The surface this antibody Fv covers is a patch of strands and bordering loops, where aromatic side chains and methionines lie among several acidic residues. It belongs to a protein from Cyanophyceae annotated as a geminivirus coat protein.

Target sequence, possibly a single domain: MIDLAVVIAHTADLCRKPYQHAVVPIHEEEGPASIDDFFVRIETRDASGSRMKAMDLELEIYRSGSDVNLMLSWCDQAERPMLWQGQHPVWMHADNGMRCTAPADGQPLEAIARRLRAQLVGQSRAD

Starting design: VH: QVQLVQSGAEVKKPGSSVKVSCKASGGSSGVFPFHWVRQAPGQGLEWIGRIFPLFDYTNYNQKFKGRATITADKSTSTAYMELSSLRSEDTAVYYCARSAGISSRLFAYWGQGTLVTVSS VL: QIQLTQSPSSLSASVGDRVTITCSASSSLYAVYWYQQKPGKAPKAWIYYTDNLQSGVPSRFSGSGSGTDYTLTISSLQPEDFATYYCQQAVSFPFTFGGGTKVEIK

Here is the predicted structure of the unmutated complex.
Amino acid sequence: MIDLAVVIAHTADLCRKPYQHAVVPIHEEEGPASIDDFFVRIETRDASGSRMKAMDLELEIYRSGSDVNLMLSWCDQAERPMLWQGQHPVWMHADNGMRCTAPADGQPLEAIARRLRAQLVGQSRAD
Amino acid sequence: QVQLVQSGAEVKKPGSSVKVSCKASGGSSGVFPFHWVRQAPGQGLEWIGRIFPLFDYTNYNQKFKGRATITADKSTSTAYMELSSLRSEDTAVYYCARSAGISSRLFAYWGQGTLVTVSS
Amino acid sequence: QIQLTQSPSSLSASVGDRVTITCSASSSLYAVYWYQQKPGKAPKAWIYYTDNLQSGVPSRFSGSGSGTDYTLTISSLQPEDFATYYCQQAVSFPFTFGGGTKVEIK
């Protein structure tokens, strides 16, 4: 049984070095193949363990048939764009939903979303 | 400034259906998630569901799945909620609410409410 | 589904009183949201992510809490604060609200 919160935090750690991440809330009752509609906050800390609230992320995951889609954005920062990751990444202005170019600091979010989607799509098919 | 305007009050018989509309104005209102929440007389708030029009993605409270249908028209910035097989306990004020942004979970803006009365 | 239990369900208070409203969740949350509702009106967004005041909300309001226990506090109650307050969770579907706390004039 894969704990989704652990997978998300680990993936964020890999893609957003040197920061440390934790998923909140912890959904310990997530069973196998329970990747239905799901959302969490990814809390961010520097290497010393100090909170980096401006770096906190929101993640929402939903299924559409056999596809898995992810929405990833900076918490409480409506002026910053949101990433929608289906088969391809799409950046959008959070305040109007119009497509925009990836922000300069968006590459780590694309890496997180792409890696998570790849794991979840493979896991969905195995189930 | 975002404003949500709902359709007028309805009186319905048990077993029938009602469809409530919610038109958003101000800003880029047609793509943000719309929520439907109801409040029975003297009671608290109950979430019915959400539509995320940009992604054609809808979530329902299990209690209403099979009876509630939430849709949206992005071009007119209008969301709809249809509730079928009405019962007297469905008498309530039905609110639409909208998030402050496409990723926000705050119900930042609320419509004026639509009273639906179900009586024989 | 996550249940939110508000306490008290109602209270009577005088202008100038300190008022505390609690919201207890059946499962751990990372945030709650608070809404103010006056009779005959739609709810208004009041506090988001536990402790952030919505624009236009007076500084006498504050929010706090973590895990399963959250509070809304009014440091010095004013006449315009008499209303019903609802907490809400949006960490898992279905989104749920507390039963409300009615703050009345003593």

Numbering runs sequentially along each chain, and heavy-chain and light-chain residues are the binder's. All structures and binding outcomes here are computed predictions, not measurements.

Should we expect light-chain A90S/F93A to leave binding intact, or change it?

Result: Predicted binding changes greatly for the worse. In CDR-L3, Phe93 rests against target Asp37 and Phe39, while Ala90 grazes Phe39. The variant cannot be placed reliably on the target. Losing an aromatic contact is a plausible cause, though the serine may contribute.

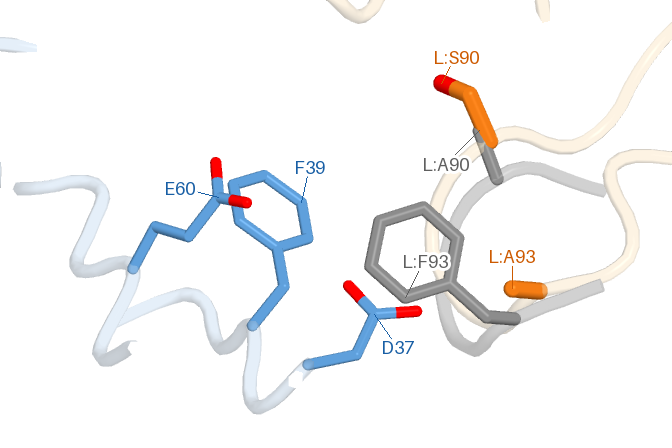
Light-chain A90S/F93A near target Asp37, Phe39 and Glu60, with old side chains gray, new ones orange and target residues blue. Each close-up shows one of several predicted models, with close polar atoms joined by dashes; the description keeps to bonds found in a majority of the models.

Is the interaction likely to be reinforced by heavy-chain V31I/F55R?

Result: No, it is predicted to be severely undermined. Phe55 in CDR-H2 sits among target Tyr62, Met71, Met82, Trp84 and Met92, whereas Val31 in CDR-H1 only brushes a loop. No dependable pose emerges, probably because this hydrophobic patch is a poor home for a charged arginine.

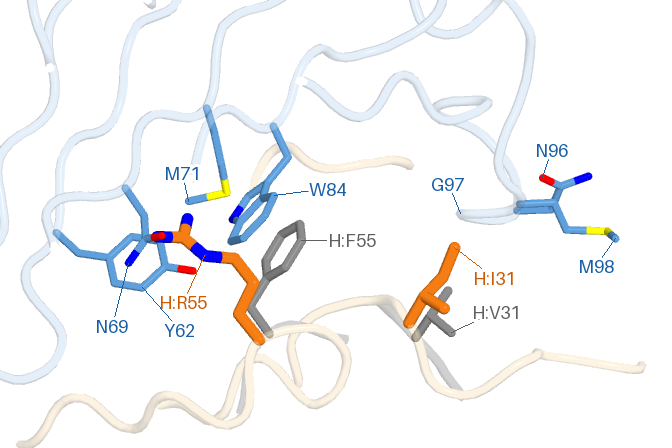
Heavy-chain V31I/F55R laid onto the earlier pose, near target Tyr62, Met71, Trp84 and Asn96.

Is light-chain V91I/F93L an improvement over the best design so far?

Result: No, it is a large step backward in predicted binding. In CDR-L3, Val91 meets target Pro25 and Phe93 meets target Asp37 and Phe39. Both replacements stay hydrophobic, yet the binder's placement becomes uncertain, suggesting that shape matters at one or both positions.

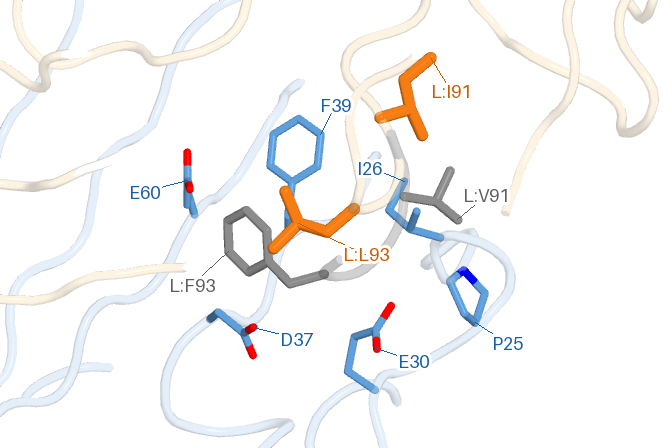
Light-chain V91I/F93L beside target Pro25, Asp37 and Phe39.

Would heavy-chain R50S with light-chain L29F help or hurt the interaction?

Result: The pair hurts the modelled interaction badly. Arg50 in CDR-H2 forms a salt bridge with target Glu60, which a short, neutral serine cannot replace. Leu29 in CDR-L1 has no consistent contact, though a ring there could disturb its loop. The variant yields no trustworthy pose to inspect.

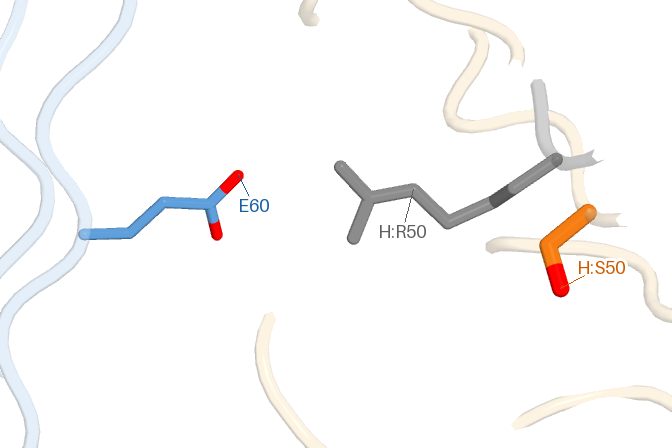
Heavy-chain R50S opposite target Glu60.

Could heavy-chain F32Y/L54F boost affinity for the target?

Result: No, predicted binding falls sharply. Phe32 in CDR-H1 lies against target Asp95 and Asn96, and Leu54 in CDR-H2 against target Met92. Both mutations add bulk, so crowding is possible, but the variant's pose is too uncertain to show it.

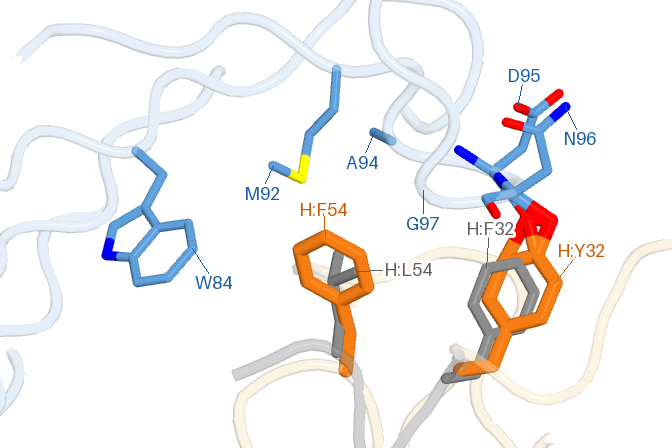
Heavy-chain F32Y/L54F near target Met92, Asp95 and Asn96.

Should we expect heavy-chain N59R with light-chain Y30K to preserve binding, or alter it?

Result: Computed binding becomes far worse. Asn59 in CDR-H2 hydrogen-bonds to target Asp37, and Tyr30 in CDR-L1 covers target Val24, Pro25 and Arg41. The variant finds no convincing placement. Positive charges may look attractive on an acidic surface, but this lysine would replace a ring beside the positive Arg41.

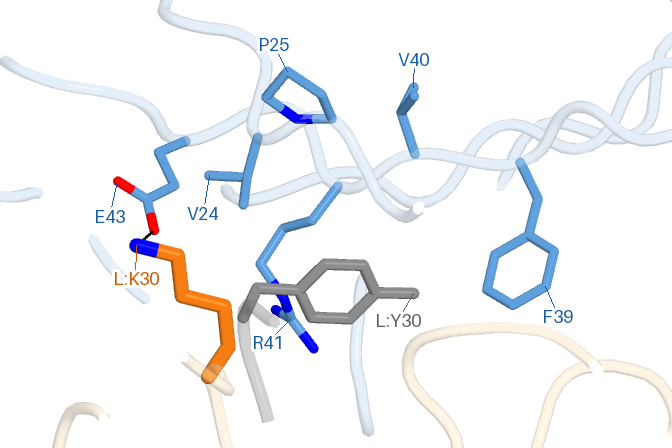
Light-chain Y30K beside target Val24, Pro25 and Arg41.

Is heavy-chain G30S/G101N likely to reinforce the interaction?

Result: Yes, the predicted interaction is stronger, and both mutations are carried forward. Gly101 in CDR-H3 only skims target Ala94, whereas asparagine supplies a side chain that settles against it. Heavy-chain position 30 has no consistent contact before or after.

Elsewhere, light-chain Tyr30 gains a backbone hydrogen bond to target Arg41 and a hydrogen bond to target Glu58, while heavy-chain Arg105 loses its salt bridge with target Glu60. Replacing flexible glycines may steady the loops, but neither mutation can be credited alone.

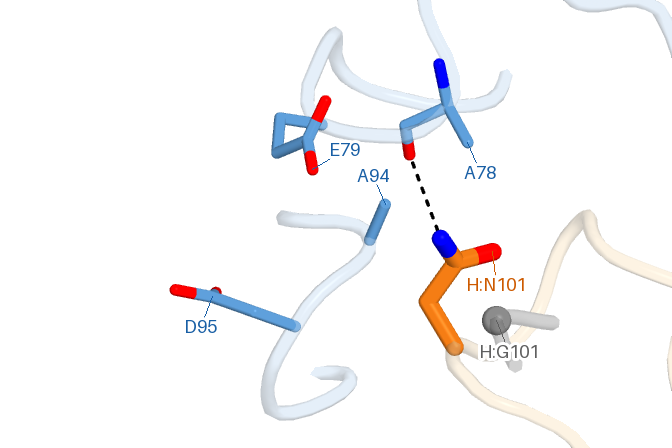
Heavy-chain G101N near target Ala78, Ala94 and Asp95.

Does heavy-chain F34L/S103A improve on the best design so far?

Result: Yes, predicted binding improves, and this pair is also kept. Ser103 in CDR-H3 presses on target Met82, while alanine lightly touches target Glu58, Ser73 and Met82. Position 34 in CDR-H1 makes no regular contact either way, and heavy-chain Tyr57 loses a hydrogen bond to target Glu60. These contacts do not explain the gain.

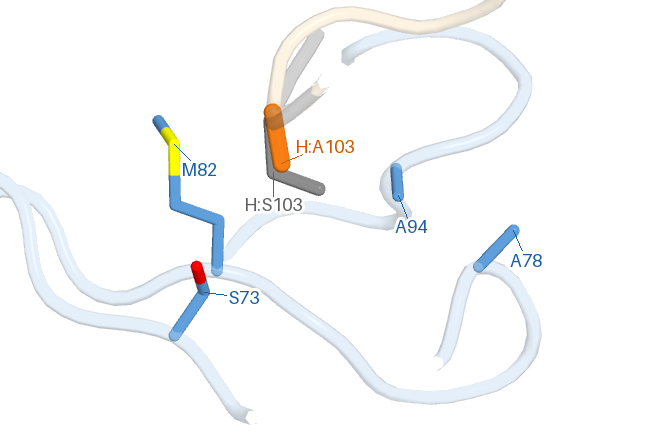
Heavy-chain S103A among target Ser73, Met82 and Ala94.

Would heavy-chain F55N with light-chain F93L help or hurt?

Result: They hurt predicted binding greatly. Heavy-chain Asn55 leaves the methionine and tryptophan patch and merely grazes target Ser64. Light-chain Leu93 trades target Asp37 and Phe39 for faint contact with a run of glutamates. The binder shifts, and heavy-chain Phe52 and Leu54 lose their methionine partners, suggesting that one or both replaced rings hold it in position.

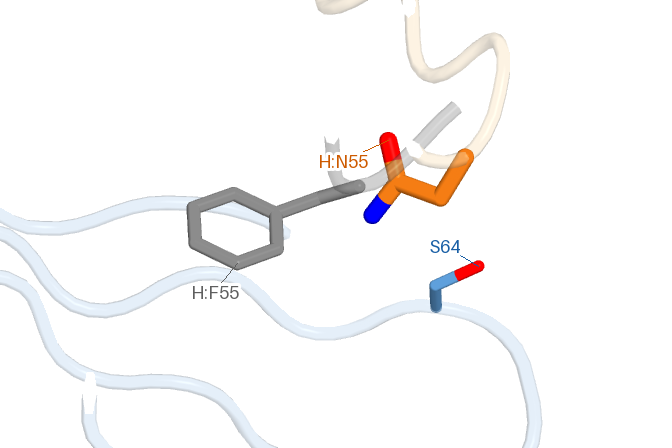
Heavy-chain F55N near target Ser64, with the old binder laid onto the new pose.

Could heavy-chain R50K with light-chain Y49F tighten the binder's grip?

Result: No, binding is expected to drop steeply. Heavy-chain Arg50 by now bridges both target Asp37 and Glu60, but lysine keeps only Glu60. In CDR-L2, Tyr49 lies against target Cys75 and Asp76, while phenylalanine meets target Glu58 instead, and light-chain Asn52 loses its hydrogen bond to Asp76. Arginine's broad charged group, tyrosine's hydroxyl or both appear to matter.

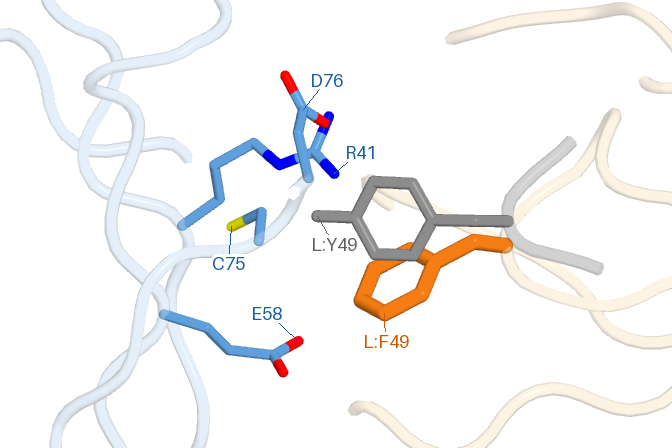
Light-chain Y49F near target Glu58, Cys75 and Asp76.

Should we expect heavy-chain F32R/A103L to leave binding as it is, or change it?

Result: Predicted binding changes for the worse. Heavy-chain Arg32 only brushes target Asp95, where the ring rested on Asp95 and Asn96. Heavy-chain Leu103 fits against target Ser73, Met82 and Ala94, but its neighbor Asn101 loses Ala94, and heavy-chain Ile102 loses target Met92 and Gly97. The larger side chain may gain contact at its own loop's expense.

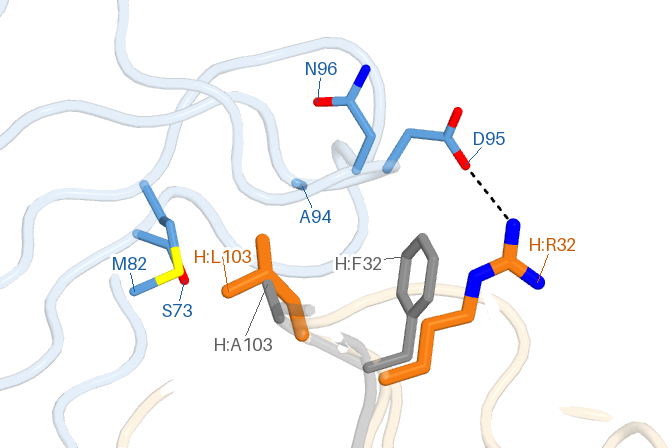
Heavy-chain F32R/A103L near target Ser73, Met82, Ala94 and Asp95.

Is the interaction likely to be strengthened by heavy-chain I102T with light-chain Y30K?

Result: No, it is predicted to be much weaker. Ile102 in CDR-H3 nestles among target Met82, Met92, Ala94 and Gly97, and threonine offers less hydrophobic surface. Lysine removes the ring and hydroxyl of light-chain Tyr30, which hydrogen-bonds to target Glu58. Either loss could explain why no reliable complex emerges.

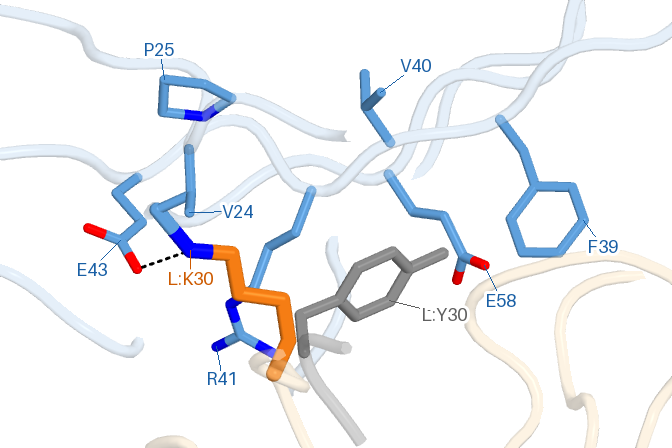
Light-chain Y30K among target Val24, Pro25, Arg41 and Glu58.

Is heavy-chain F32H/A103F an improvement over the best design so far?

Result: No, it is a step backward in modelled binding. Heavy-chain His32 exchanges packing for a hydrogen bond to the backbone of target Asp95. Heavy-chain Phe103 reaches target Ser73, Pro81, Met82 and Ala94, but heavy-chain Leu54 and Ile102 both lose target Met92. Bulk at 103 again seems to displace neighbors, although position 32 changes in both such variants.

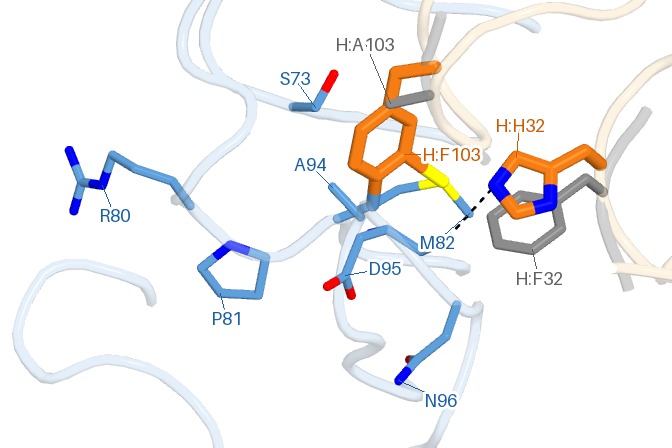
Heavy-chain F32H/A103F near target Ser73, Pro81, Met82 and Asp95.

Would light-chain S28M/Y30S help or hurt the interaction?

Result: It hurts the predicted interaction. Light-chain Met28 only skims target Val24 and Pro25, adding little over serine. Light-chain Ser30 keeps target Val24 and Arg41 and picks up Glu43, but gives up Pro25, Val40, Glu58 and both of the tyrosine's hydrogen bonds. A new salt bridge from light-chain Asp51 to target Lys53 apparently does not compensate.

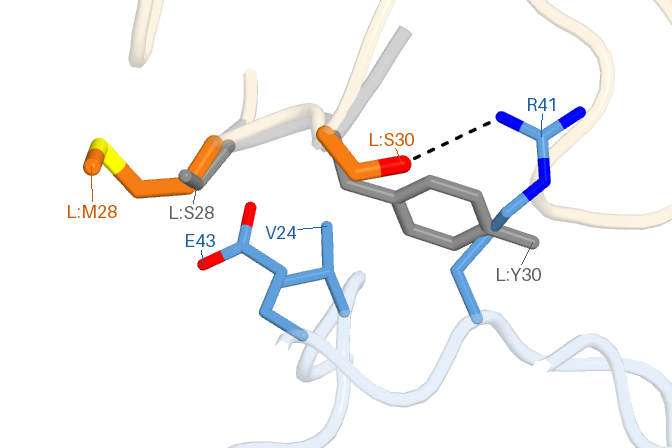
Light-chain S28M/Y30S near target Val24, Arg41 and Glu43, with the old binder laid onto the new pose.

Could heavy-chain Y57R/A103S boost affinity for the target?

Result: No, predicted binding stays about level, and the pair is not kept. In CDR-H2, Arg57 replaces a hydrogen bond to target Asp37 with salt bridges to Asp37 and Glu60, still leaning on target Tyr62. Heavy-chain Ser103 regains its closer contact with target Met82, while heavy-chain Leu54 loses target Met92. The mutations may each be neutral, or they may cancel.

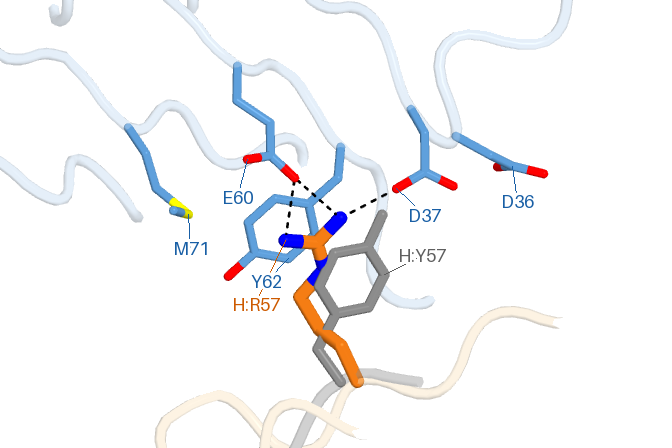
Heavy-chain Y57R beside target Asp37, Glu60 and Tyr62.

The best design overall carries heavy-chain G30S/F34L/G101N/S103A with an unchanged light chain, and it is predicted to bind far better than the start, with a confidently modelled interface.

Final design: VH: QVQLVQSGAEVKKPGSSVKVSCKASGGSSSVFPLHWVRQAPGQGLEWIGRIFPLFDYTNYNQKFKGRATITADKSTSTAYMELSSLRSEDTAVYYCARSANIASRLFAYWGQGTLVTVSS VL: QIQLTQSPSSLSASVGDRVTITCSASSSLYAVYWYQQKPGKAPKAWIYYTDNLQSGVPSRFSGSGSGTDYTLTISSLQPEDFATYYCQQAVSFPFTFGGGTKVEIK

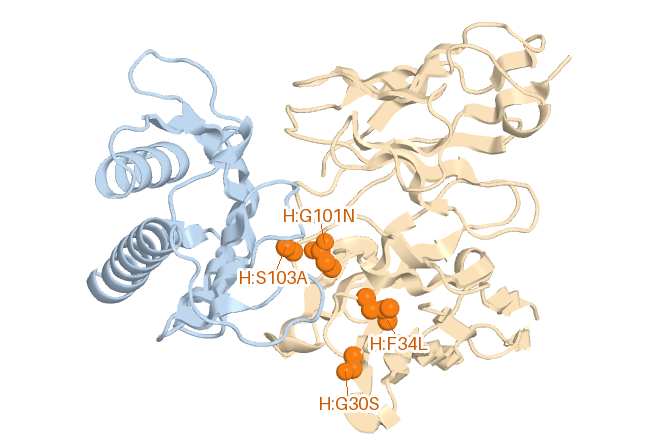
The whole final complex, with the target pale blue, the binder pale orange and side chains that differ from the start as orange spheres.

The predictions favor a binder that covers target Met71, Met82, Trp84 and Met92 with hydrophobic side chains: rings at heavy-chain 52 and 55, leucine at 54 and isoleucine at 102. They also favor phenylalanine at light-chain 93 against target Phe39 and at heavy-chain 32 against target Asp95 and Asn96, with tyrosine at light-chain 30 reaching target Arg41 and Glu58.

The target's acidic residues pair with arginines and hydrogen-bond donors: Asp37 with heavy-chain Arg50, Tyr57 and Asn59, Glu60 with that same Arg50, Glu58 with heavy-chain Arg105, and Asp76 with light-chain Asn52, alongside light-chain Tyr49. Around heavy-chain Ile102, the preferred design has asparagine at 101 and a small alanine at 103, together with Ser30 and Leu34 in CDR-H1.

Because mutations come in pairs, each single-position preference is an inference. Still, the predictions argue against polar or charged residues in the methionine patch, bulk at heavy-chain 103, and even conservative swaps at most established contacts. The predicted gains come from positions that start with little or no contact, leaving the main contact residues in place.